# Mutating a minibinder against an Rrf2 family regulator

The target is an Rrf2 family transcriptional regulator from an Actinomycetes bacterium.

Target sequence: MISITAKAPYGISALVELALSPEGTPVPAAEIARKRGIPPQFLEQICATLRRAGLLVSQRGVKGGFRLAKPASEITALEVVEILDGSLGAGAEGVFRDAADAARAVLGKRTIEELAKSEAGGASPMYFI

Starting binder sequence: SNLTKEQIQRIRTVARKVVRKAKREPNEDGILKSYQDMSDEAADILEKQGLNVDEDFDLVDAFVDEFINE

Co-folded model of the target and the binder:
Amino acid sequence: MISITAKAPYGISALVELALSPEGTPVPAAEIARKRGIPPQFLEQICATLRRAGLLVSQRGVKGGFRLAKPASEITALEVVEILDGSLGAGAEGVFRDAADAARAVLGKRTIEELAKSEAGGASPMYFI
Amino acid sequence: SNLTKEQIQRIRTVARKVVRKAKREPNEDGILKSYQDMSDEAADILEKQGLNVDEDFDLVDAFVDEFINE
């Protein structure tokens, strides 16, 4: 079965926010949550999961928070979805495997950098919701 | 990381104490203080004990996360 929960859109939105921030500058989770309209407690859990998966690093202090652990160009939407919501189409057969393969292909073609650049060019920041 | 086993255990112990205290003393709205605030508090305590963890802050955060979800 294909399953995408609210975690993946919020997680992608949070990573896009970090990609739009000045390089190397950590952003507190509360600020990400405020800018992106994500419930703060939910975002804290999402960021912890992304950190465990190696997509975020945390930094100490009043100027601390989260920053990307690797370039936004190296983070696909697919890997974010699968880290947060599990493998798309696990156990699927027949037409449902075909649907999952199509979803994986679409998501695997998009990077966080590409999505961030699309937003900077005027695309709606809410198109993942 | 160049941390000894004793230093790692000290980090873990302090992270646990900070999380357990935060769970007993939630903020004004009954909400647990943020992961970052707990990790910063743990790092401050460790620094006062003579262990600077700025380059190992991700490990502090990992232990805080572990004990939040315990």

All structures and binding effects here are computed estimates that would need confirming by experiment.

## Step 1

Q: Could mutating the binder's aspartate 54 to tyrosine and phenylalanine 57 to methionine weaken the interaction with the target?

A: Yes, it is predicted to weaken it. The pair removes a negative charge from a loop and an aromatic ring from helix 3. Neither the starting design nor this variant can be placed reliably on the target, so contacts cannot explain the result. The starting design remains the running best.

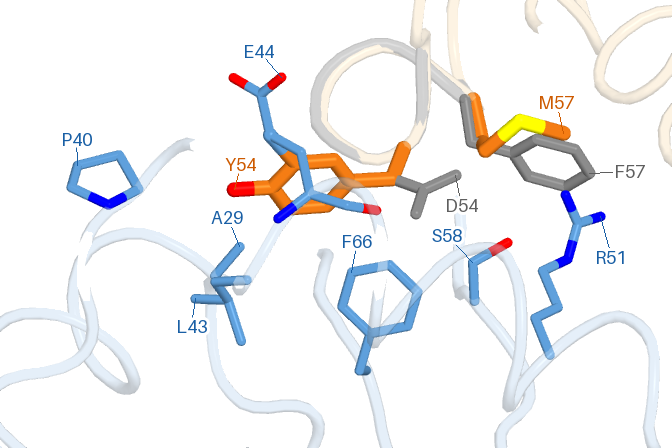
Aspartate 54 to tyrosine and phenylalanine 57 to methionine, with the old binder laid onto the new pose: old side chains are gray, new ones orange, and target residues, including Glu44, Arg51 and Phe66, blue. The close-ups each come from a single predicted structure, whose polar contacts are dashed; the text goes by what most predictions agree on, which may be fewer bonds.

## Step 2

Q: Does mutating serine 34 to glutamine along with phenylalanine 57 to tyrosine help or hurt?

A: It hurts predicted binding. A loop side chain grows longer and the helix 3 ring gains a hydroxyl. The binder's placement is still uncertain, and neither mutation can be blamed alone. Both are dropped.

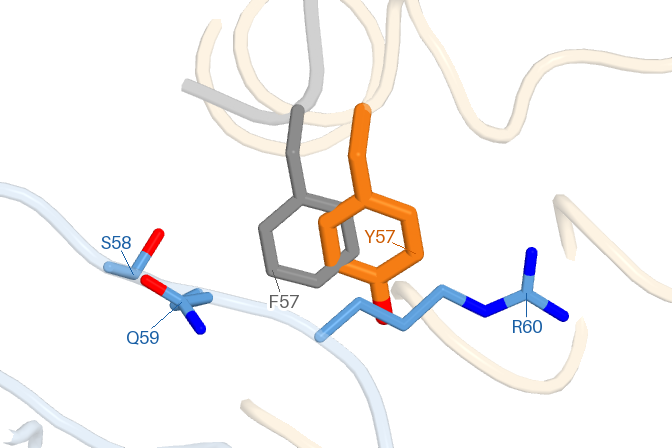
Phenylalanine 57 to tyrosine, with target Ser58, Gln59 and Arg60.

## Step 3

Q: What happens to binding if we go with phenylalanine 57 to histidine?

A: Binding is expected to get weaker. Histidine keeps a ring in helix 3, but a smaller, more polar one. There are no dependable contacts to interpret, and Phe57 stays.

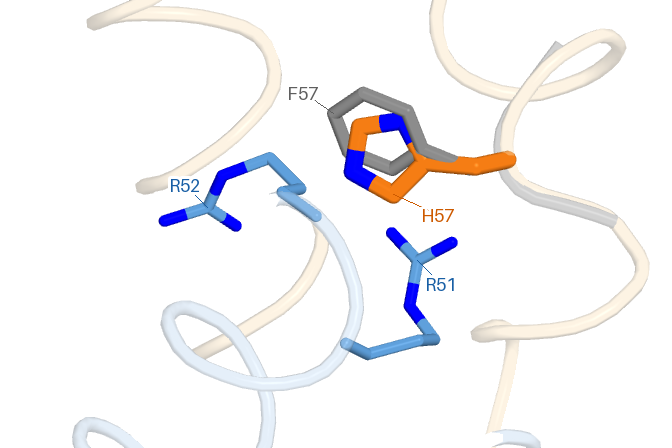
Phenylalanine 57 to histidine, with the old binder laid onto the new pose and target Arg51 and Arg52 drawn.

## Step 4

Q: What consequence does phenylalanine 57 to glutamine have for binding?

A: Predicted binding becomes weaker, so Phe57 stays again. Together with the histidine result, this suggests that the position prefers a large, mostly nonpolar ring, though no reliable pose backs that inference.

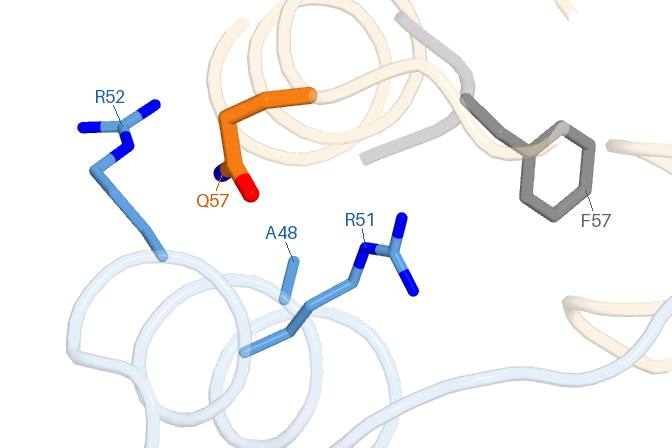
Phenylalanine 57 to glutamine, with the old binder laid onto the new pose and target Ala48, Arg51 and Arg52 drawn.

## Step 5

Q: How does aspartate 61 to methionine rate as a modification to the binder?

A: Beneficial, the prediction says. The binder now takes a well-defined position, with Met61 in helix 3 resting against target Arg51, Ser58 and Phe66. A flexible, nonpolar side chain probably suits the Phe66 ring and the hydrocarbon stem of Arg51 better than a short, charged one, which is costly to bury. This design becomes the running best.

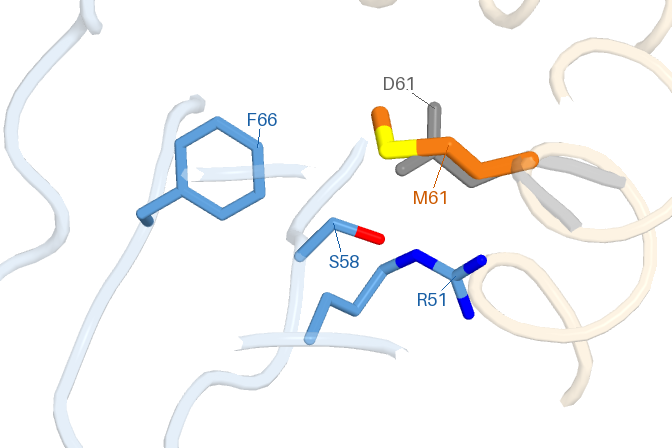
Aspartate 61 to methionine, with target Arg51, Ser58 and Phe66.

## Step 6

Q: Could mutating the binder's aspartate 44 to glutamine weaken the interaction?

A: Yes, it is predicted to weaken it greatly. In the running best, Asp44 in helix 2 forms a salt bridge with target Arg60. Glutamine can hydrogen bond but has no charge to pair with arginine, which may be why the variant has no settled position. Asp44 is kept.

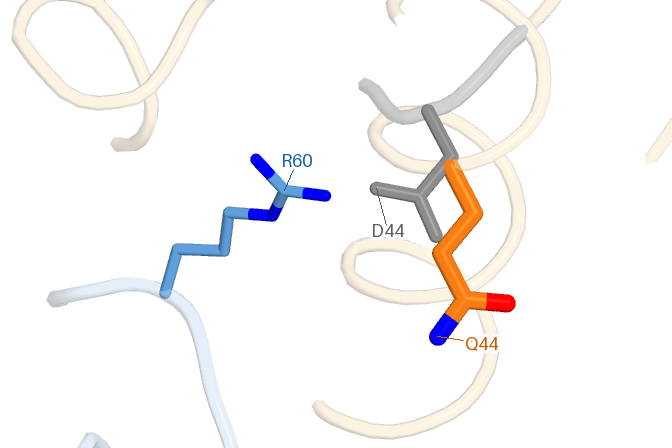
Aspartate 44 to glutamine, with target Arg60.

## Step 7

Q: Does aspartate 44 to valine help or hurt?

A: It hurts modelled binding badly. Nonpolar valine cannot form the salt bridge to target Arg60, and the pose again becomes uncertain. Since polar and nonpolar replacements both fare poorly, the negative charge is probably what matters. Asp44 stays.

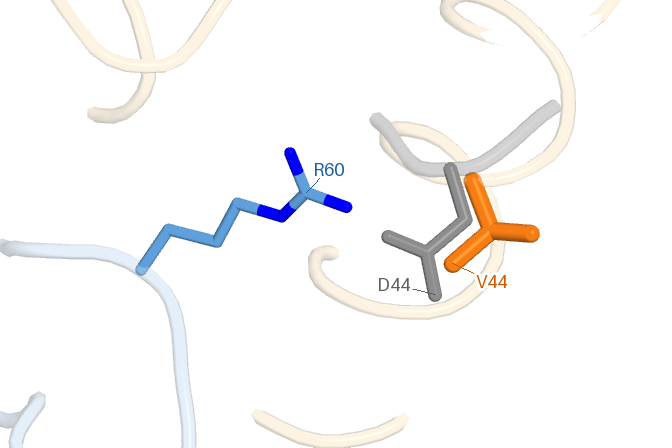
Aspartate 44 to valine, with target Arg60.

## Step 8

Q: What happens if we go with glutamine 9 to glutamate and asparagine 52 to tyrosine in the binder?

A: Predicted binding improves. Position 9, in helix 1, makes no lasting target contact before or after. The loop residue Asn52 only grazes target Arg60, and Tyr52 has no consistent partner on the target.

Elsewhere, binder Asp58 gains a salt bridge with target Arg51 and loses its packing against target Val57. The benefit may therefore be indirect, and it cannot be assigned to either mutation alone. Both are carried forward in the new running best.

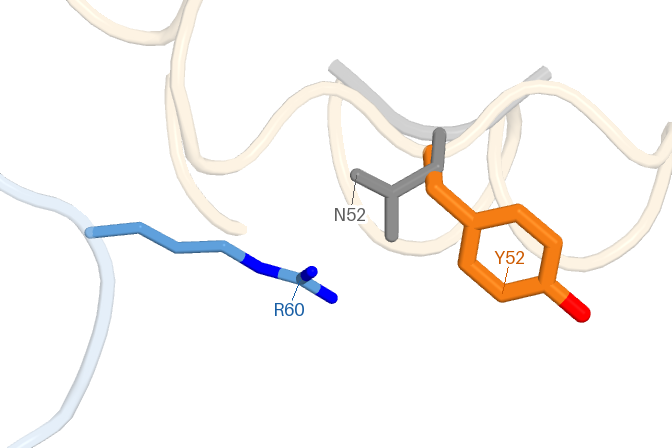
Asparagine 52 to tyrosine, with target Arg60.

## Step 9

Q: What consequence does alanine 43 to glutamate have for binding?

A: Computed binding becomes much weaker. Ala43 in the binder's helix 2 lies against target Arg60, and with glutamate there the binder cannot be placed with confidence. An acid beside an arginine looks attractive, but this spot may lack room, or the charge may repel the binder's nearby Asp44 and Glu47. Ala43 is kept.

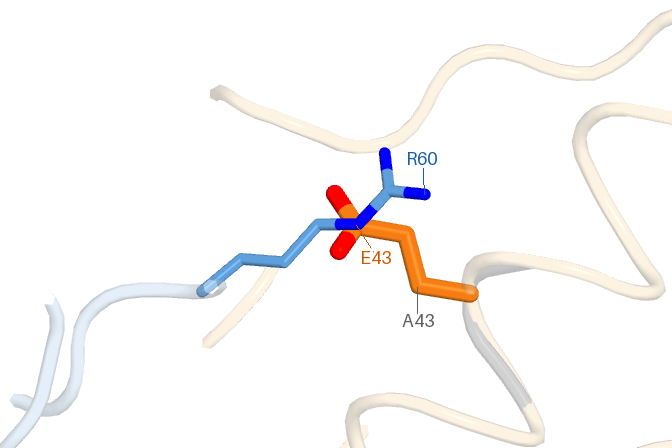
Alanine 43 to glutamate, with the variant laid onto the earlier design's pose and target Arg60 drawn.

## Step 10

Q: How do phenylalanine 57 to tyrosine and methionine 61 to phenylalanine rate as a pair?

A: Roughly neutral for predicted binding. Like Phe57, Tyr57 lies along target Ser58, Gln59 and Arg60. Phe61 keeps methionine's contacts with target Arg51, Ser58 and Phe66 and also reaches Ala48.

Binder Asp58 regains its packing against target Val57, while binder Asp65 loses a salt bridge with target Arg51. These gains and losses may cancel out. The running best retains Phe57 and Met61.

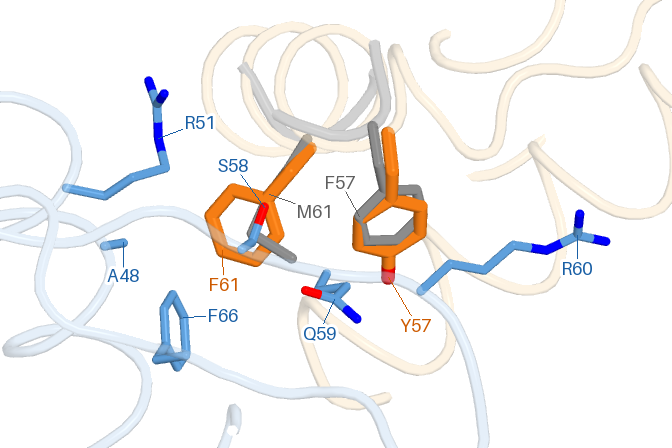
Methionine 61 to phenylalanine and phenylalanine 57 to tyrosine, with target Ala48, Arg51, Ser58, Gln59, Arg60 and Phe66.

## Step 11

Q: Could tyrosine 35 to leucine weaken the interaction?

A: Unlikely; it is predicted to stay similar. Tyr35 in the binder's helix 2 hydrogen bonds through its backbone to target Glu44 and sits against target Ala48. Leucine preserves both interactions and adds packing against Glu44. A backbone bond needs no particular side chain, which may explain why the ring is dispensable. The running best is unchanged.

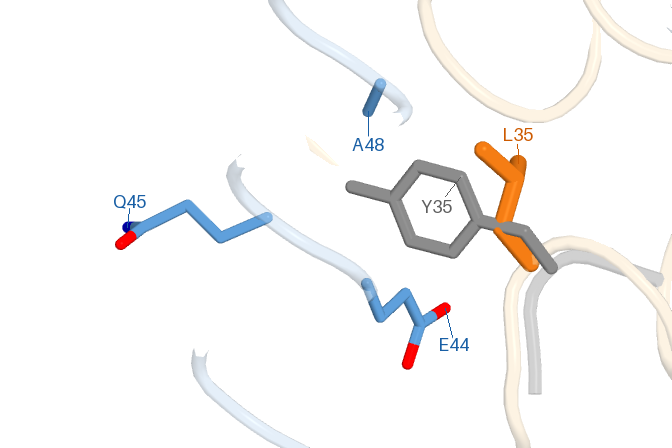
Tyrosine 35 to leucine, with target Glu44, Gln45 and Ala48.

## Step 12

Q: Does serine 34 to methionine help or hurt?

A: It hurts predicted binding by a wide margin. The binder's loop residue Ser34 only brushes target Glu44, and Met34 holds no steady contact, but the interface shifts around it. Binder Ile31 and Leu32 now meet target Pro40, and Leu32 also meets target Ala29.

Meanwhile, binder Tyr35 loses its hold on target Glu44 and Ala48, and binder Asp58 loses its salt bridge with target Arg51. The small serine may be what lets the start of helix 2 seat properly. It stays.

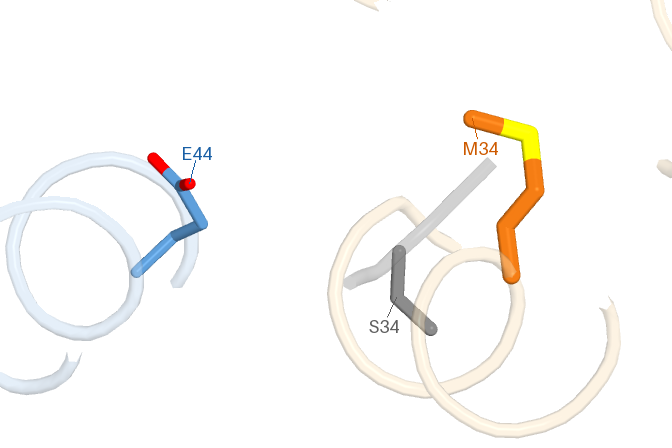
Serine 34 to methionine, with target Glu44.

## Step 13

Q: What happens to binding if we go with glutamate 47 to glutamine?

A: Binding is expected to get far weaker. Glu47 in the binder's helix 2 forms a salt bridge with target Arg60, and the variant has no reliable pose. Glutamine is almost the same size and shape, so the missing charge is the likeliest cause. Glu47 is kept.

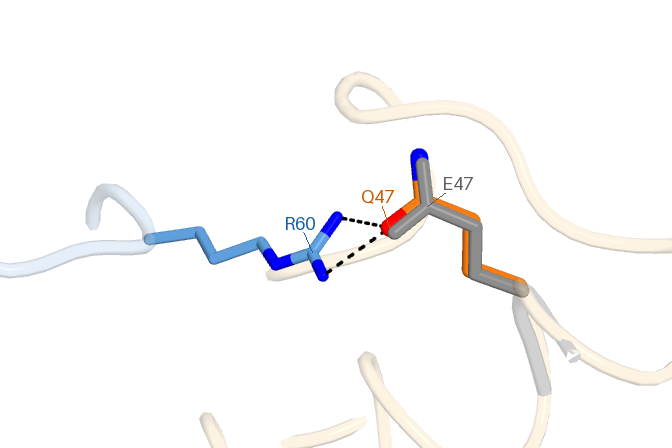
Glutamate 47 to glutamine, with target Arg60.

## Step 14

Q: What consequence does serine 34 to arginine have for binding?

A: Modelled binding becomes much weaker. Serine's light touch on target Glu44 might suggest an opening for a salt bridge, yet with arginine the binder's placement becomes uncertain. As with methionine, a long side chain seems not to suit this loop. Ser34 stays.

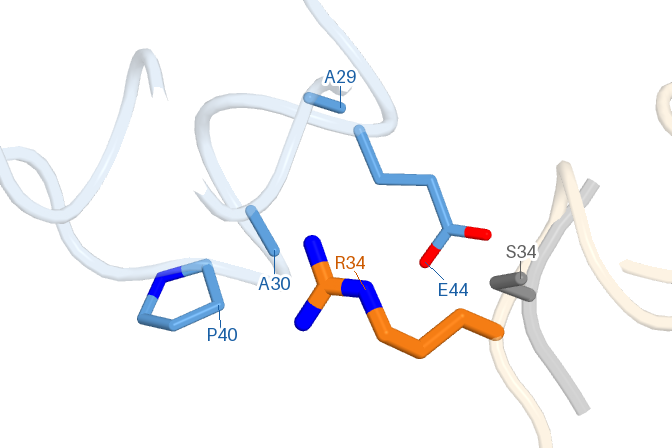
Serine 34 to arginine, with target Ala29, Ala30, Pro40 and Glu44.

## Step 15

Q: How does serine 34 to arginine rate when combined with glutamine 36 to histidine?

A: Very harmful, according to the prediction. In the running best, Gln36 in helix 2 hydrogen bonds to the backbone of target Gln59, while this variant has no trustworthy pose. Arg34 alone already brings a large predicted loss, so the effect of histidine cannot be separated out. Neither mutation is kept.

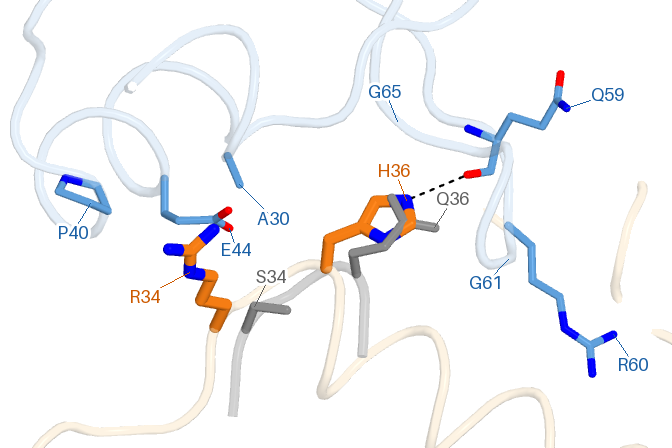
Glutamine 36 to histidine and serine 34 to arginine, with target residues including Glu44, Gln59, Arg60 and Gly61.

## Step 16

Q: Could tyrosine 35 to arginine weaken the interaction?

A: Unlikely; it is predicted to strengthen it greatly. Arg35 keeps the backbone hydrogen bond to target Glu44 and the contact with target Ala48, and now also lies against Glu44 and forms a salt bridge with it. Binder Asp58 regains its packing against target Val57.

Leucine also packs against Glu44 without a clear gain, so the charge pairing is the probable source of the improvement. It apparently outweighs having the positive charge of target Arg52 nearby. This design becomes the running best.

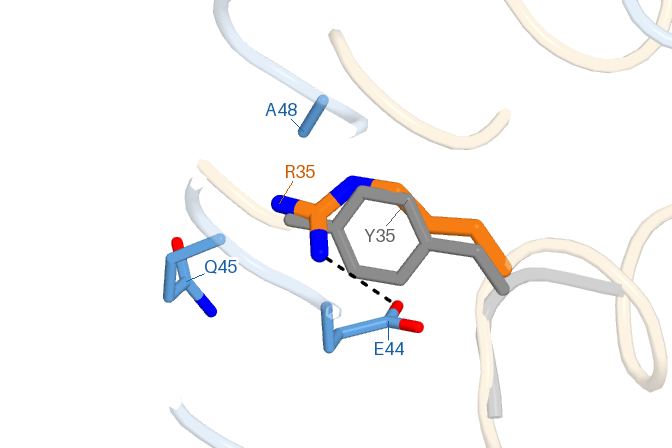
Tyrosine 35 to arginine, with target Glu44, Gln45 and Ala48.

## The resulting design

The best design overall combines glutamine 9 to glutamate, tyrosine 35 to arginine, asparagine 52 to tyrosine and aspartate 61 to methionine. It is predicted to bind far better than the starting design, with a confidently modelled interface.

Final binder sequence: SNLTKEQIERIRTVARKVVRKAKREPNEDGILKSRQDMSDEAADILEKQGLYVDEDFDLVMAFVDEFINE

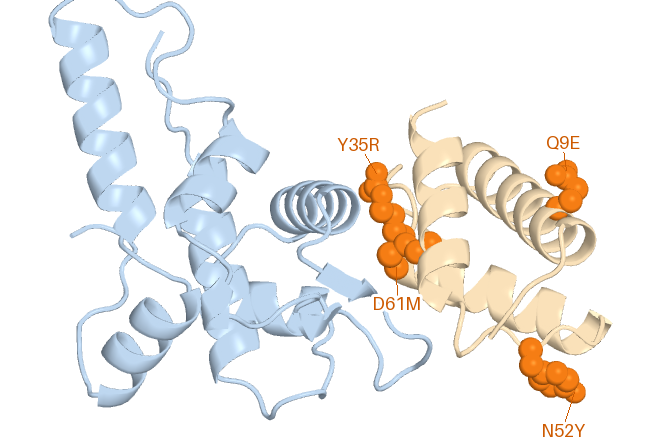
The whole final complex, with the target pale blue, the binder pale orange and the side chains that differ from the start as orange spheres.

## What this target wants from a binder

The predictions favor negative charge around target Arg60, supplied by binder Asp44, Glu47 and Asp54, with a small Ala43 alongside. Binder Asp58 and Asp65 pair with target Arg51 and Arg52, respectively, in the final model. Binder Gln36, Asp40 and Asp58 hydrogen bond to the target backbone at Gln59, Gly61 and Ser58, though no step tests these bonds in isolation.

In the binder's helix 3, the predictions favor an aromatic ring at position 57, along target Ser58 to Arg60, and a sizeable nonpolar side chain at position 61, against target Arg51 and Phe66. Phe57 with Met61 and Tyr57 with Phe61 fare about equally. At binder position 35, arginine is the best residue tried, probably because it pairs with target Glu44.

The binder changes they disfavor are neutralizing Asp44 or Glu47, putting glutamate at position 43, returning to aspartate at 61, placing histidine or glutamine at 57, and replacing Ser34 with a long side chain.